# Reshaping a minibinder against a Pseudomonas DUF6957 protein

The surface this binder covers combines the target's N-terminal helix with neighbouring strands, loops and the end of the chain. The target is a DUF6957 domain-containing protein from an unclassified Pseudomonas, and the 92-residue minibinder meets it with helices 1 and 3.

Target sequence: MEELYAVTDLLYKGGSPMPSRDLTENEAIALAEGTKPHKPWCIVKNWIWVDLEVSLEAQEAIQKTGYSPVMMYAHYVINDSKGRFNRGDWVRSTPLLTFAEQCLFETRNTIYVLTGEGTRKNAKPSTLMKIF

Starting binder: NNLSKEEKFMMLLNFYRKVFKKVFRLKDKEEKAEGEDEEKAEEIKEEMEEIAEEAKEEYEDKVEDLFEEEEDKREAKDFGIHLYENLLDIIN

Co-folded model of the target and the binder:
């Protein structure tokens, strides 16, 4: 039960507001492609920046590989360049590699373009992995 | 009947996840209508409120169908109140 409450709170309870960009779909595509023309992109909204609650040792190990201990969840996919997700699907990212332009959340395989308002929360990796 | 307690609670959460998905879609439409068609924005907000009330009632029916023990029903109802309160926060 504690785990289901943690998932519910991560998904639906309010978080700290984050700076956001109001981008049209076309503007979001242009920005992502202008950054890395051949990398898959995924435009999302109603997104959550998740600082991962990990031990200091695990945080250091993650950072040594070039990643940040950060993931994101978005309630609503607007458009995915590879058709991996349909409009209205939810999506969970892998760890953050680079964040740029206040909206380009780049992971190993995808640039997520964070549009509209979003929030920032803390959660354990296990909580994110239980999302279904 | 063949479901564990955890599986029943996951079904209840999944029910609300579908409701939240509907509300997020409507919230997007409401925000686009604001400033251009305030009457439409108000109608969409009323639709979200109706969906929330219908979800609350349907959830309670599902709890009665899924559980026999009163302690389990109370726990499931508390979980539902938690979900409902978060849903209202998104709408408002």
């Amino acid at each position: 039960m504690e785990e289901l409450y943690a998932v519910t709170d991560l998904l639906y309870k309010g978080g700290s507001p984050m700076p956001s960009r109001d981008l049209t779909e076309n503007e979001a595509i242009a920005l992502a492609e202008g950054t890395k023309p051949h990398k898959p992109w995924c435009i999302v909204k109603n997104w959550i920046w998740v600082d991962l609650e990990v031990s200091l040792e695990a945080q250091e190990a993650i950072q040594k590989t070039g990643y940040s201990p950060v993931m994101m969840y978005a309630h609503y996919v607007i458009n995915d360049s590879k058709g991996r997700f349909n409009r209205g699907d939810w999506v969970r990212s892998t760890p953050l590699l680079t964040f740029a332009e206040q909206c380009l959340f780049e992971t190993r395989n995808t640039i997520y373009v964070l549009t509209g308002e979003g929030t920032r929360k803390n959660a354990k990796p296990s909580t994110l992995m239980k999302i279904f | 009947n063949n479901l564990s307690k955890e599986e029943k609670f996951m079904m209840l959460l999944n029910f609300y996840r579908k409701v939240f998905k509907k509300v997020f879609r409507l919230k997007d439409k409401e925000e686009k209508a604001e400033g251009e068609d305030e009457e439409k924005a108000e109608e969409i907000k009323e639709e979200m409120e109706e969906i929330a009330e219908e979800a609350k009632e349907e959830y309670e029916d599902k709890v009665e169908d899924l559980f026999e023990e009163e302690e389990d029903k109370r726990e499931a109802k508390d979980f539902g109140i938690h979900l409902y309160e978060n849903l209202l926060d998104i709408i408002n």

All structures and binding effects here are model predictions, and experiments might show otherwise. Each trial swaps binder residues in the best design so far, the template, and is compared with it.

## 1. Arg17→Trp

Arg17, on binder helix 1, lies against the target's Leu11, Tyr12 and Trp90 and hydrogen-bonds to Tyr12, Tyr73 and the Phe132 backbone. With Trp17 in place, predicted engagement is far worse than for the template. The complex cannot be modelled with confidence, but a rigid indole seems unlikely to reproduce arginine's spread of hydrogen bonds.

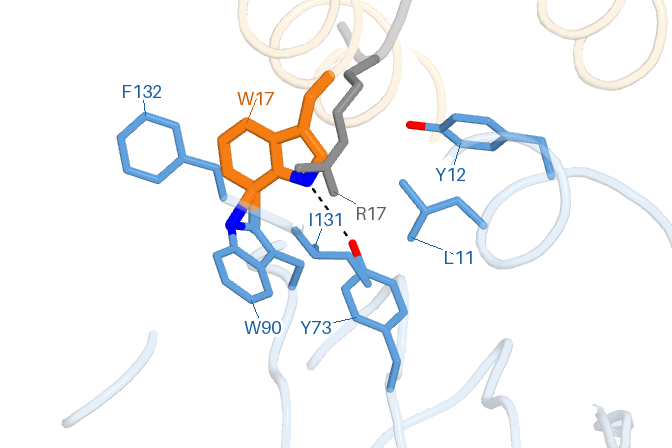
Arg17→Trp near the target's Tyr12, Tyr73 and Phe132, with the old side chain gray, the new one orange and target residues blue. Here and below, any dashes link polar atoms that lie close in one sampled model; the discussion ignores those that don't recur across predictions.

## 2. Arg17→Gln

A shorter, neutral side chain replaces the same hydrogen-bonding arginine. Carrying Gln17, the design is predicted to bind more weakly. Glutamine touches only the target's Phe132, probably lacking the reach to bridge to the tyrosines.

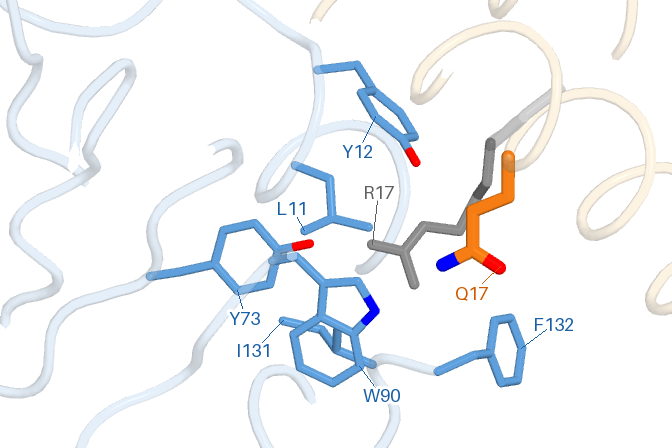
Arg17→Gln with the target's Leu11, Tyr12, Tyr73 and Phe132.

## 3. Phe9→Met

Phe9, on helix 1, rests on the target's Met1 and Leu4. With Met9, the modelled binder grips better, and it becomes the template. Methionine keeps the same partners while some contacts elsewhere disappear, so the contacts do not explain the gain. A flexible chain may simply fit this hydrophobic spot more comfortably.

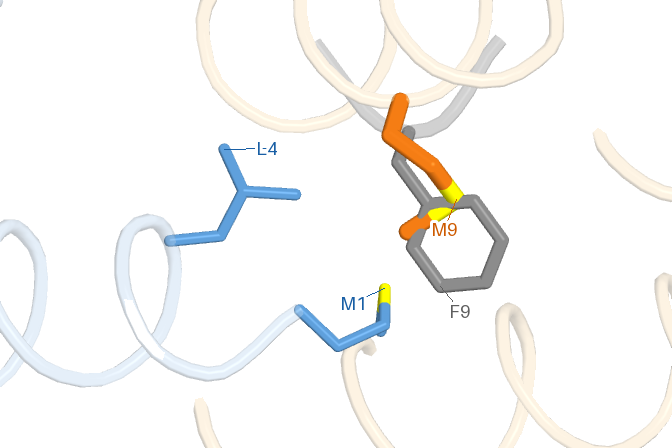
Phe9→Met beside the target's Met1 and Leu4.

## 4. His82→Leu

His82, on helix 3, touches the target's Tyr5 and Thr8 and hydrogen-bonds to Asp9. Introducing leucine leaves predicted affinity about unchanged, and the template stays. Leu82 retains the packing without the hydrogen bond, which suggests that bond is dispensable here.

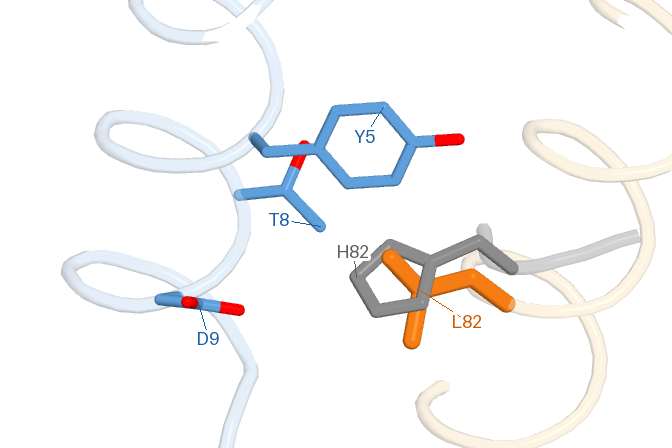
His82→Leu with the target's Tyr5, Thr8 and Asp9.

## 5. Phe20→Trp

Phe20, on helix 1, sits against the target's Tyr12. With Trp20 in place, the target is engaged far less well in the model. Tryptophan still meets Tyr12. The binder's Phe79 loses contacts, but the same losses were tolerated in trial 4, leaving the drop unexplained. The larger ring may crowd the site.

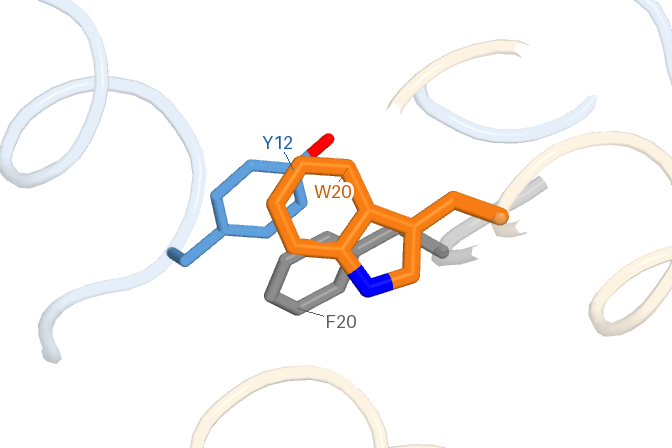
Phe20→Trp against the target's Tyr12.

## 6. Asn14→Lys

Asn14, on helix 1, only grazes the target's Phe132. Carrying Lys14, the design is a stronger predicted binder and becomes the template. Lysine's slim, flexible chain now lies against Phe132, while the binder's Leu13 regains that residue and Arg17 recovers its hydrogen bond to the target's Tyr12. Better coverage of Phe132 is a plausible cause.

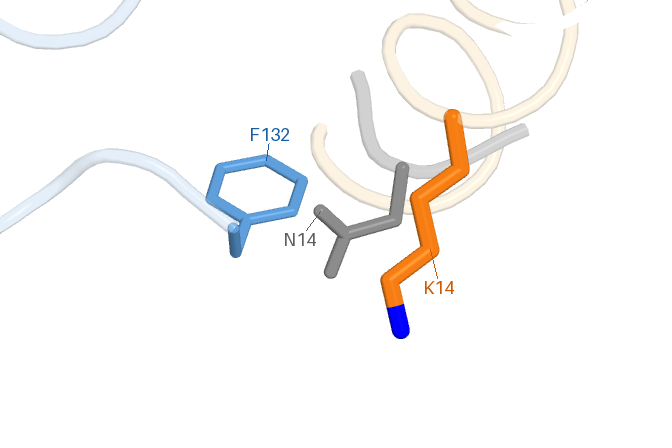
Asn14→Lys beside the target's Phe132.

## 7. Phe20→Leu/Phe79→Tyr/His82→Leu

Phe20 contacts the target's Tyr12, and His82 its Tyr5 and Asp9. Phe79, on helix 3, covers the target's Met1, Leu4 and Tyr5, with a backbone hydrogen bond to Tyr5. With these swaps, the predicted grip is far worse. The pose shifts: Leu20 stays on Tyr12, Tyr79 hydrogen-bonds to Thr8 and Asp9, and Leu82 moves to the target's Lys13. The binder's Arg17 loses its packing against Leu11 and Tyr12, which may be the cost, though no single swap can be blamed.

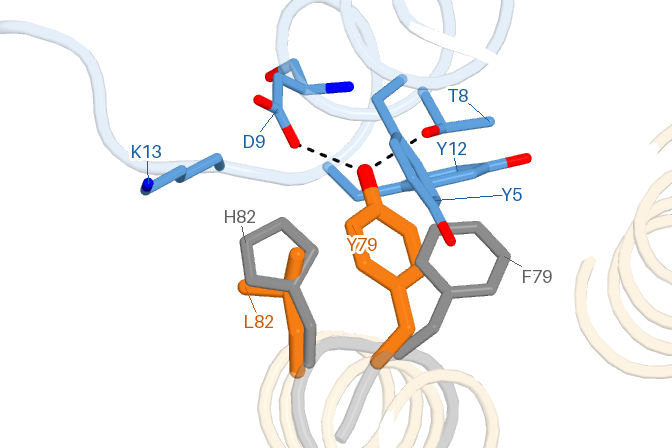
Phe79→Tyr/His82→Leu near the target's Tyr5, Thr8, Asp9 and Lys13, with the old binder laid onto the new pose.

## 8. Arg17→Ile

In this template, Arg17 still links the target's Leu11, Tyr12, Tyr73 and Phe132. Introducing isoleucine sharply lowers predicted affinity. Ile17 reaches only Phe132, and a short, branched hydrocarbon has no way to replace the lost hydrogen bonds.

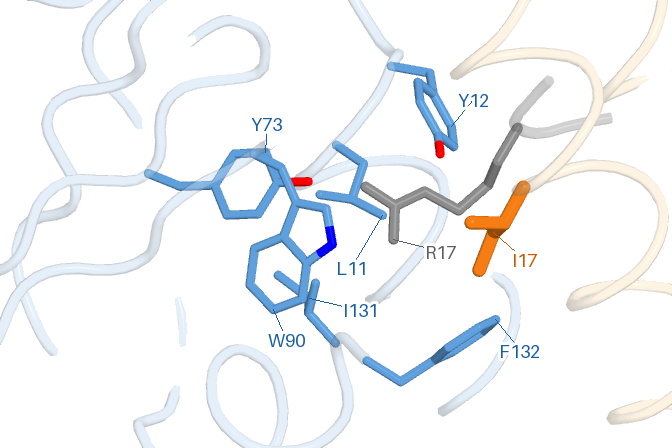
Arg17→Ile with the target's Leu11, Tyr12, Tyr73 and Phe132.

## 9. Met10→Gln/His82→Tyr/Asn86→Ile

Met10, on helix 1, touches the target's Phe132. On helix 3, His82 meets the target's Tyr5 and Asp9, and Asn86 its Tyr12. With all three swaps in place, predicted engagement is about as good as the template's, and they are not kept. Gln10 stays on Phe132, Tyr82 spans Tyr5, Thr8 and Asp9, and Ile86 adds the target's Lys13. Lost backbone hydrogen bonds involving the binder's Lys21 and Phe79 may offset the extra packing.

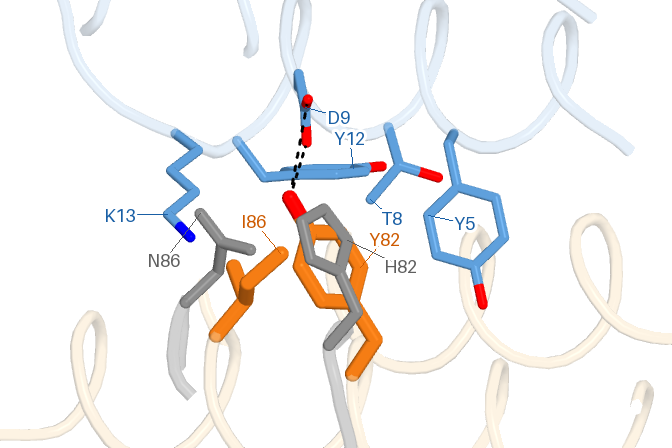
His82→Tyr/Asn86→Ile along the target's Tyr5, Thr8, Asp9, Tyr12 and Lys13.

## 10. Met10→Phe/Lys14→Arg/Arg17→Asn

All three original residues contact the target's Phe132, with Arg17 also bonding to Tyr12 and Tyr73. Carrying these swaps, the binder is expected to be weaker. Phe10 turns to the target's Leu4, and Arg14 finds no stable partner. Asn17 touches Phe132 and bonds to Tyr12 but misses Tyr73. Given the earlier trials, losing Arg17 is the likeliest cause.

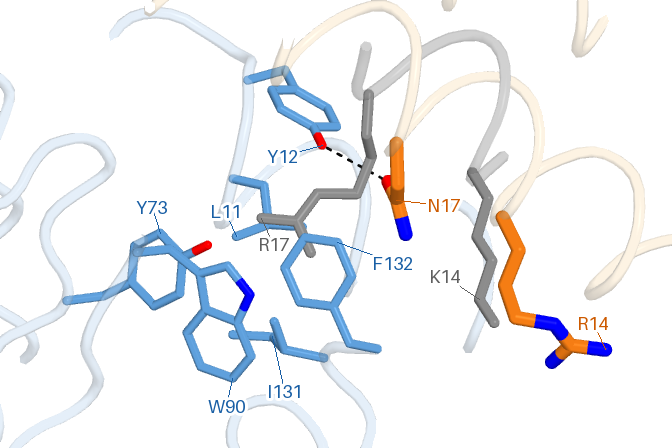
Lys14→Arg/Arg17→Asn near the target's Tyr12, Tyr73 and Phe132.

## 11. Phe79→Ile

Phe79 lies over the target's Met1, Leu4 and Tyr5. With Ile79, the computed grip is about the same, so the template stands. Isoleucine touches only Tyr5, but the binder's Glu6 picks up Met1 and Leu4, perhaps compensating.

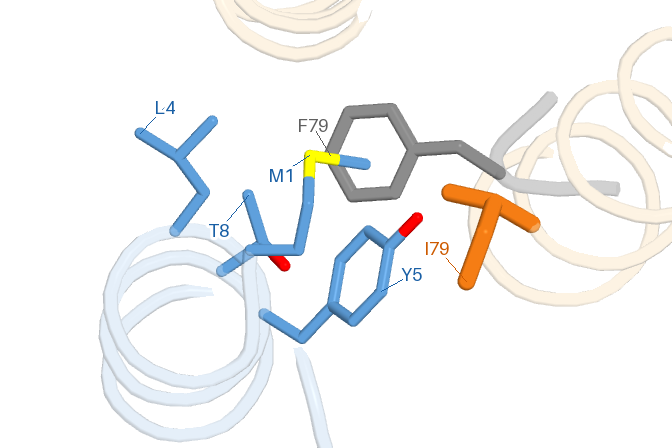
Phe79→Ile with the target's Met1, Leu4, Tyr5 and Thr8.

## 12. Lys21→Leu/Phe24→Leu/Leu83→Val

On helix 1, Lys21 hydrogen-bonds to the target's Gly88 backbone and Phe24 touches its Tyr12 and His75. On helix 3, Leu83 meets the target's Thr8. Introducing these swaps reduces predicted affinity. Leu21 only brushes His75 and Trp90, Leu24 keeps just His75, and Val83 shifts to Tyr12. The binder's Arg17 also lets go of Tyr12, so a disturbed fit around that ring may be responsible.

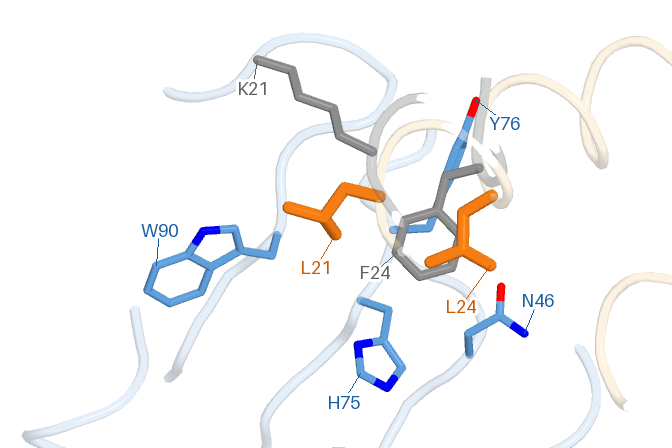
Lys21→Leu/Phe24→Leu near the target's Asn46, His75, Tyr76 and Trp90, with the old binder laid onto the new pose.

## 13. Arg17→Leu/His82→Val/Asn86→Tyr

Arg17 bonds to the target's Tyr12, Tyr73 and Phe132, His82 meets Tyr5 and Asp9, and Asn86 touches Tyr12. With these swaps in place, modelled engagement is worse. Val82 keeps Tyr5, and Tyr86 spreads over the target's Thr8, Tyr12 and Lys13 and bonds to Asp9. Leu17 contacts Tyr12 and Phe132 without hydrogen bonds, a loss that probably outweighs any gain on helix 3.

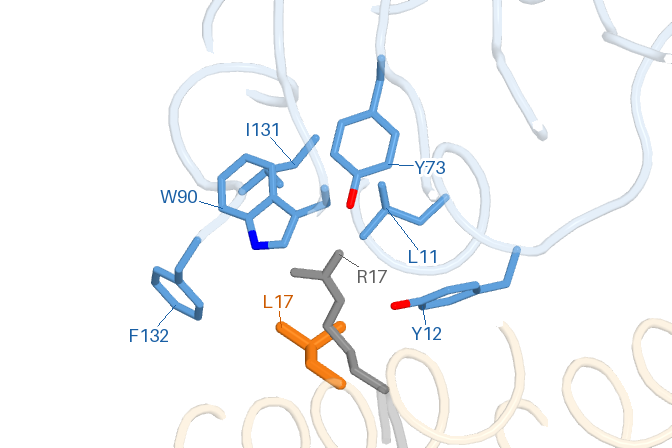
Arg17→Leu with the target's Leu11, Tyr12, Tyr73 and Phe132.

## 14. Arg17→Gly/Asp28→Glu/Phe79→Tyr

Alongside Arg17 and its hydrogen bonds, this trial changes Asp28 on helix 1, salt-bridged to the target's Lys45, and Phe79, which covers its Met1, Leu4 and Tyr5. Carrying these swaps, the design is a far weaker predicted binder. Glu28 preserves the bridge, and Tyr79 keeps its partners and adds a bond to Thr8. Suspicion therefore falls on Gly17, which scarcely reaches the target's Tyr12 and may also loosen the helix.

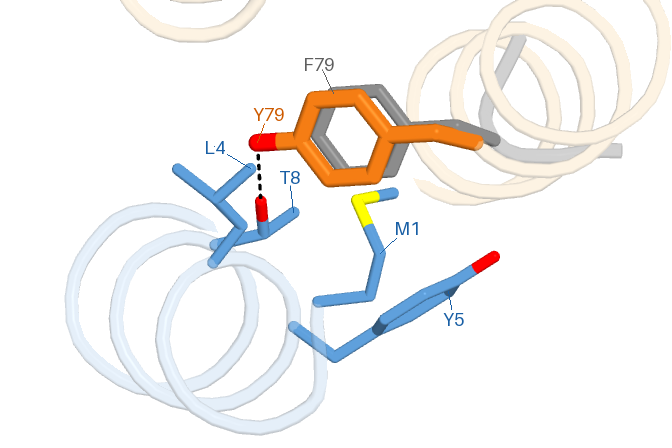
Phe79→Tyr with the target's Met1, Leu4, Tyr5 and Thr8.

## 15. Met10→Gln/His82→Tyr/Asn86→Leu

Met10 again starts on the target's Phe132, His82 on Tyr5 and Asp9, and Asn86 on Tyr12. With this combination, the predicted grip improves, and all three swaps enter the template. Gln10 makes only glancing contact, Tyr82 covers Tyr5, Thr8 and Asp9 while keeping the Asp9 hydrogen bond, and Leu86 meets the target's Tyr12 and Lys13. Only leucine in place of isoleucine separates this from trial 9. Their partners are identical, so leucine's shape or greater helix preference may make the difference.

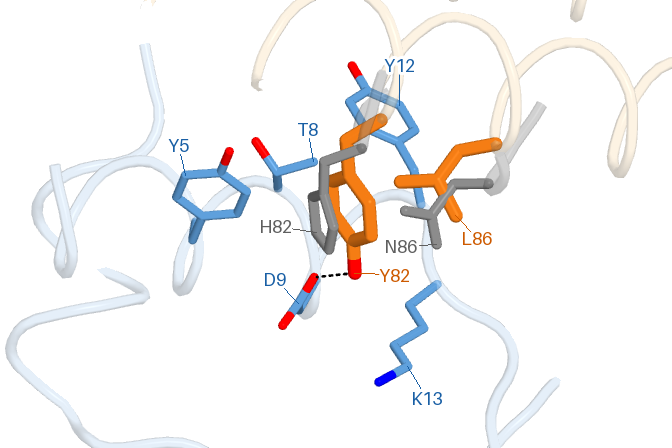
His82→Tyr/Asn86→Leu along the target's Tyr5, Thr8, Asp9, Tyr12 and Lys13.

## 16. Glu6→Val

Glu6, on helix 1, sits near the target's like-charged Glu3. Introducing valine leaves computed affinity essentially unchanged, and Glu6 stays. Val6 makes no lasting contact. Any repulsion it removes is probably weak at this edge of the interface.

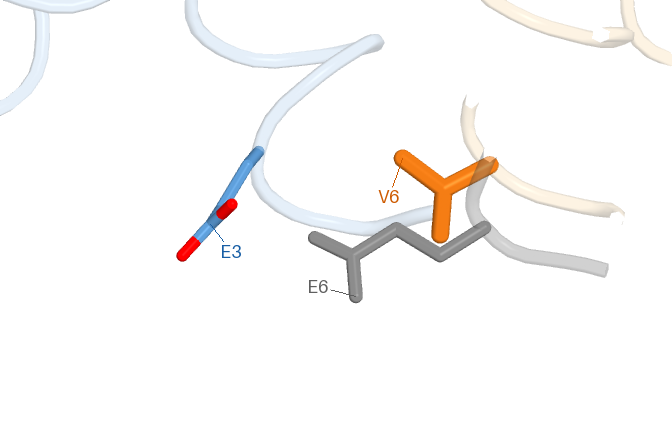
Glu6→Val near the target's Glu3.

## 17. Tyr82→Asp

Tyr82 lies along the target's Tyr5, Thr8 and Asp9 and hydrogen-bonds to Asp9. With Asp82 in place, the target is predicted to be engaged less well. Aspartate offers just a hydrogen bond to Tyr5. Giving up the packing and putting a negative charge near Asp9 probably both hurt.

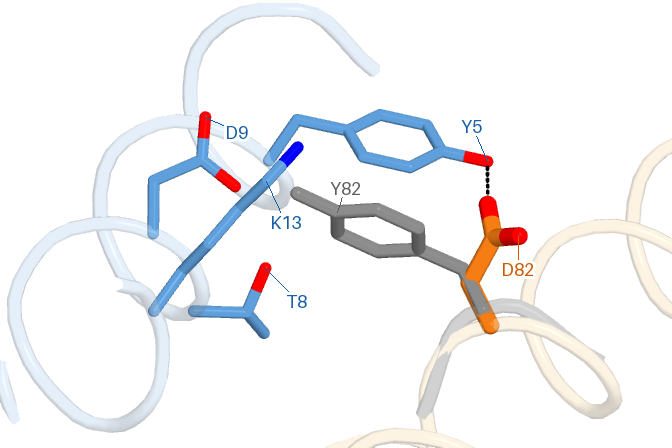
Tyr82→Asp with the target's Tyr5, Thr8, Asp9 and Lys13.

## What this target wants

The best design comes from trial 15 and carries Phe9→Met/Met10→Gln/Asn14→Lys/His82→Tyr/Asn86→Leu. Its interface is confidently modelled, and its predicted binding is far better than the starting binder's.

Final binder: NNLSKEEKMQMLLKFYRKVFKKVFRLKDKEEKAEGEDEEKAEEIKEEMEEIAEEAKEEYEDKVEDLFEEEEDKREAKDFGIYLYELLLDIIN

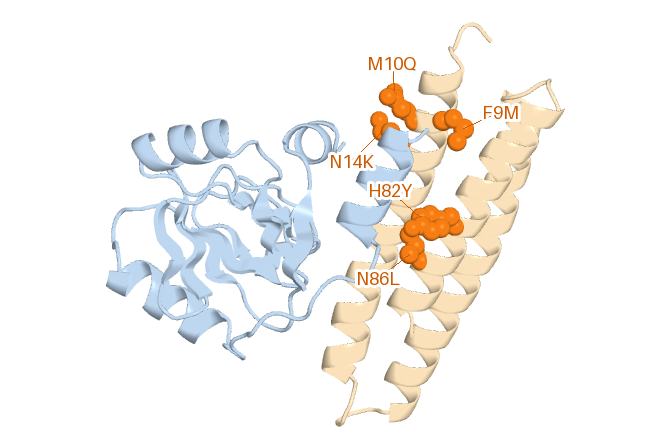
The final complex, with the target pale blue, the binder pale orange and side chains that differ from the start as orange spheres.

Above all, the predictions favor arginine at binder position 17, long enough to lie against the target's Leu11 and Tyr12 while hydrogen-bonding to Tyr12, Tyr73 and the Phe132 backbone. Every design that replaces it fares worse. Nearby on helix 1, they favor flexible methionine at 9, lysine at 14 against the target's Phe132, and phenylalanine at 20 against its Tyr12. The binder's Lys21, Arg25, Asp28 and Glu31 add salt bridges to the target's Asp89, Lys45 and Arg87, though none is tested alone.

On helix 3, the predictions favor side chains that pack along the target's N-terminal helix: phenylalanine or isoleucine at 79, and tyrosine at 82 together with leucine at 86. They argue against tryptophan at 20 and aspartate at 82. Tyrosine at 79 remains suspect, since it appears only in combinations that do badly.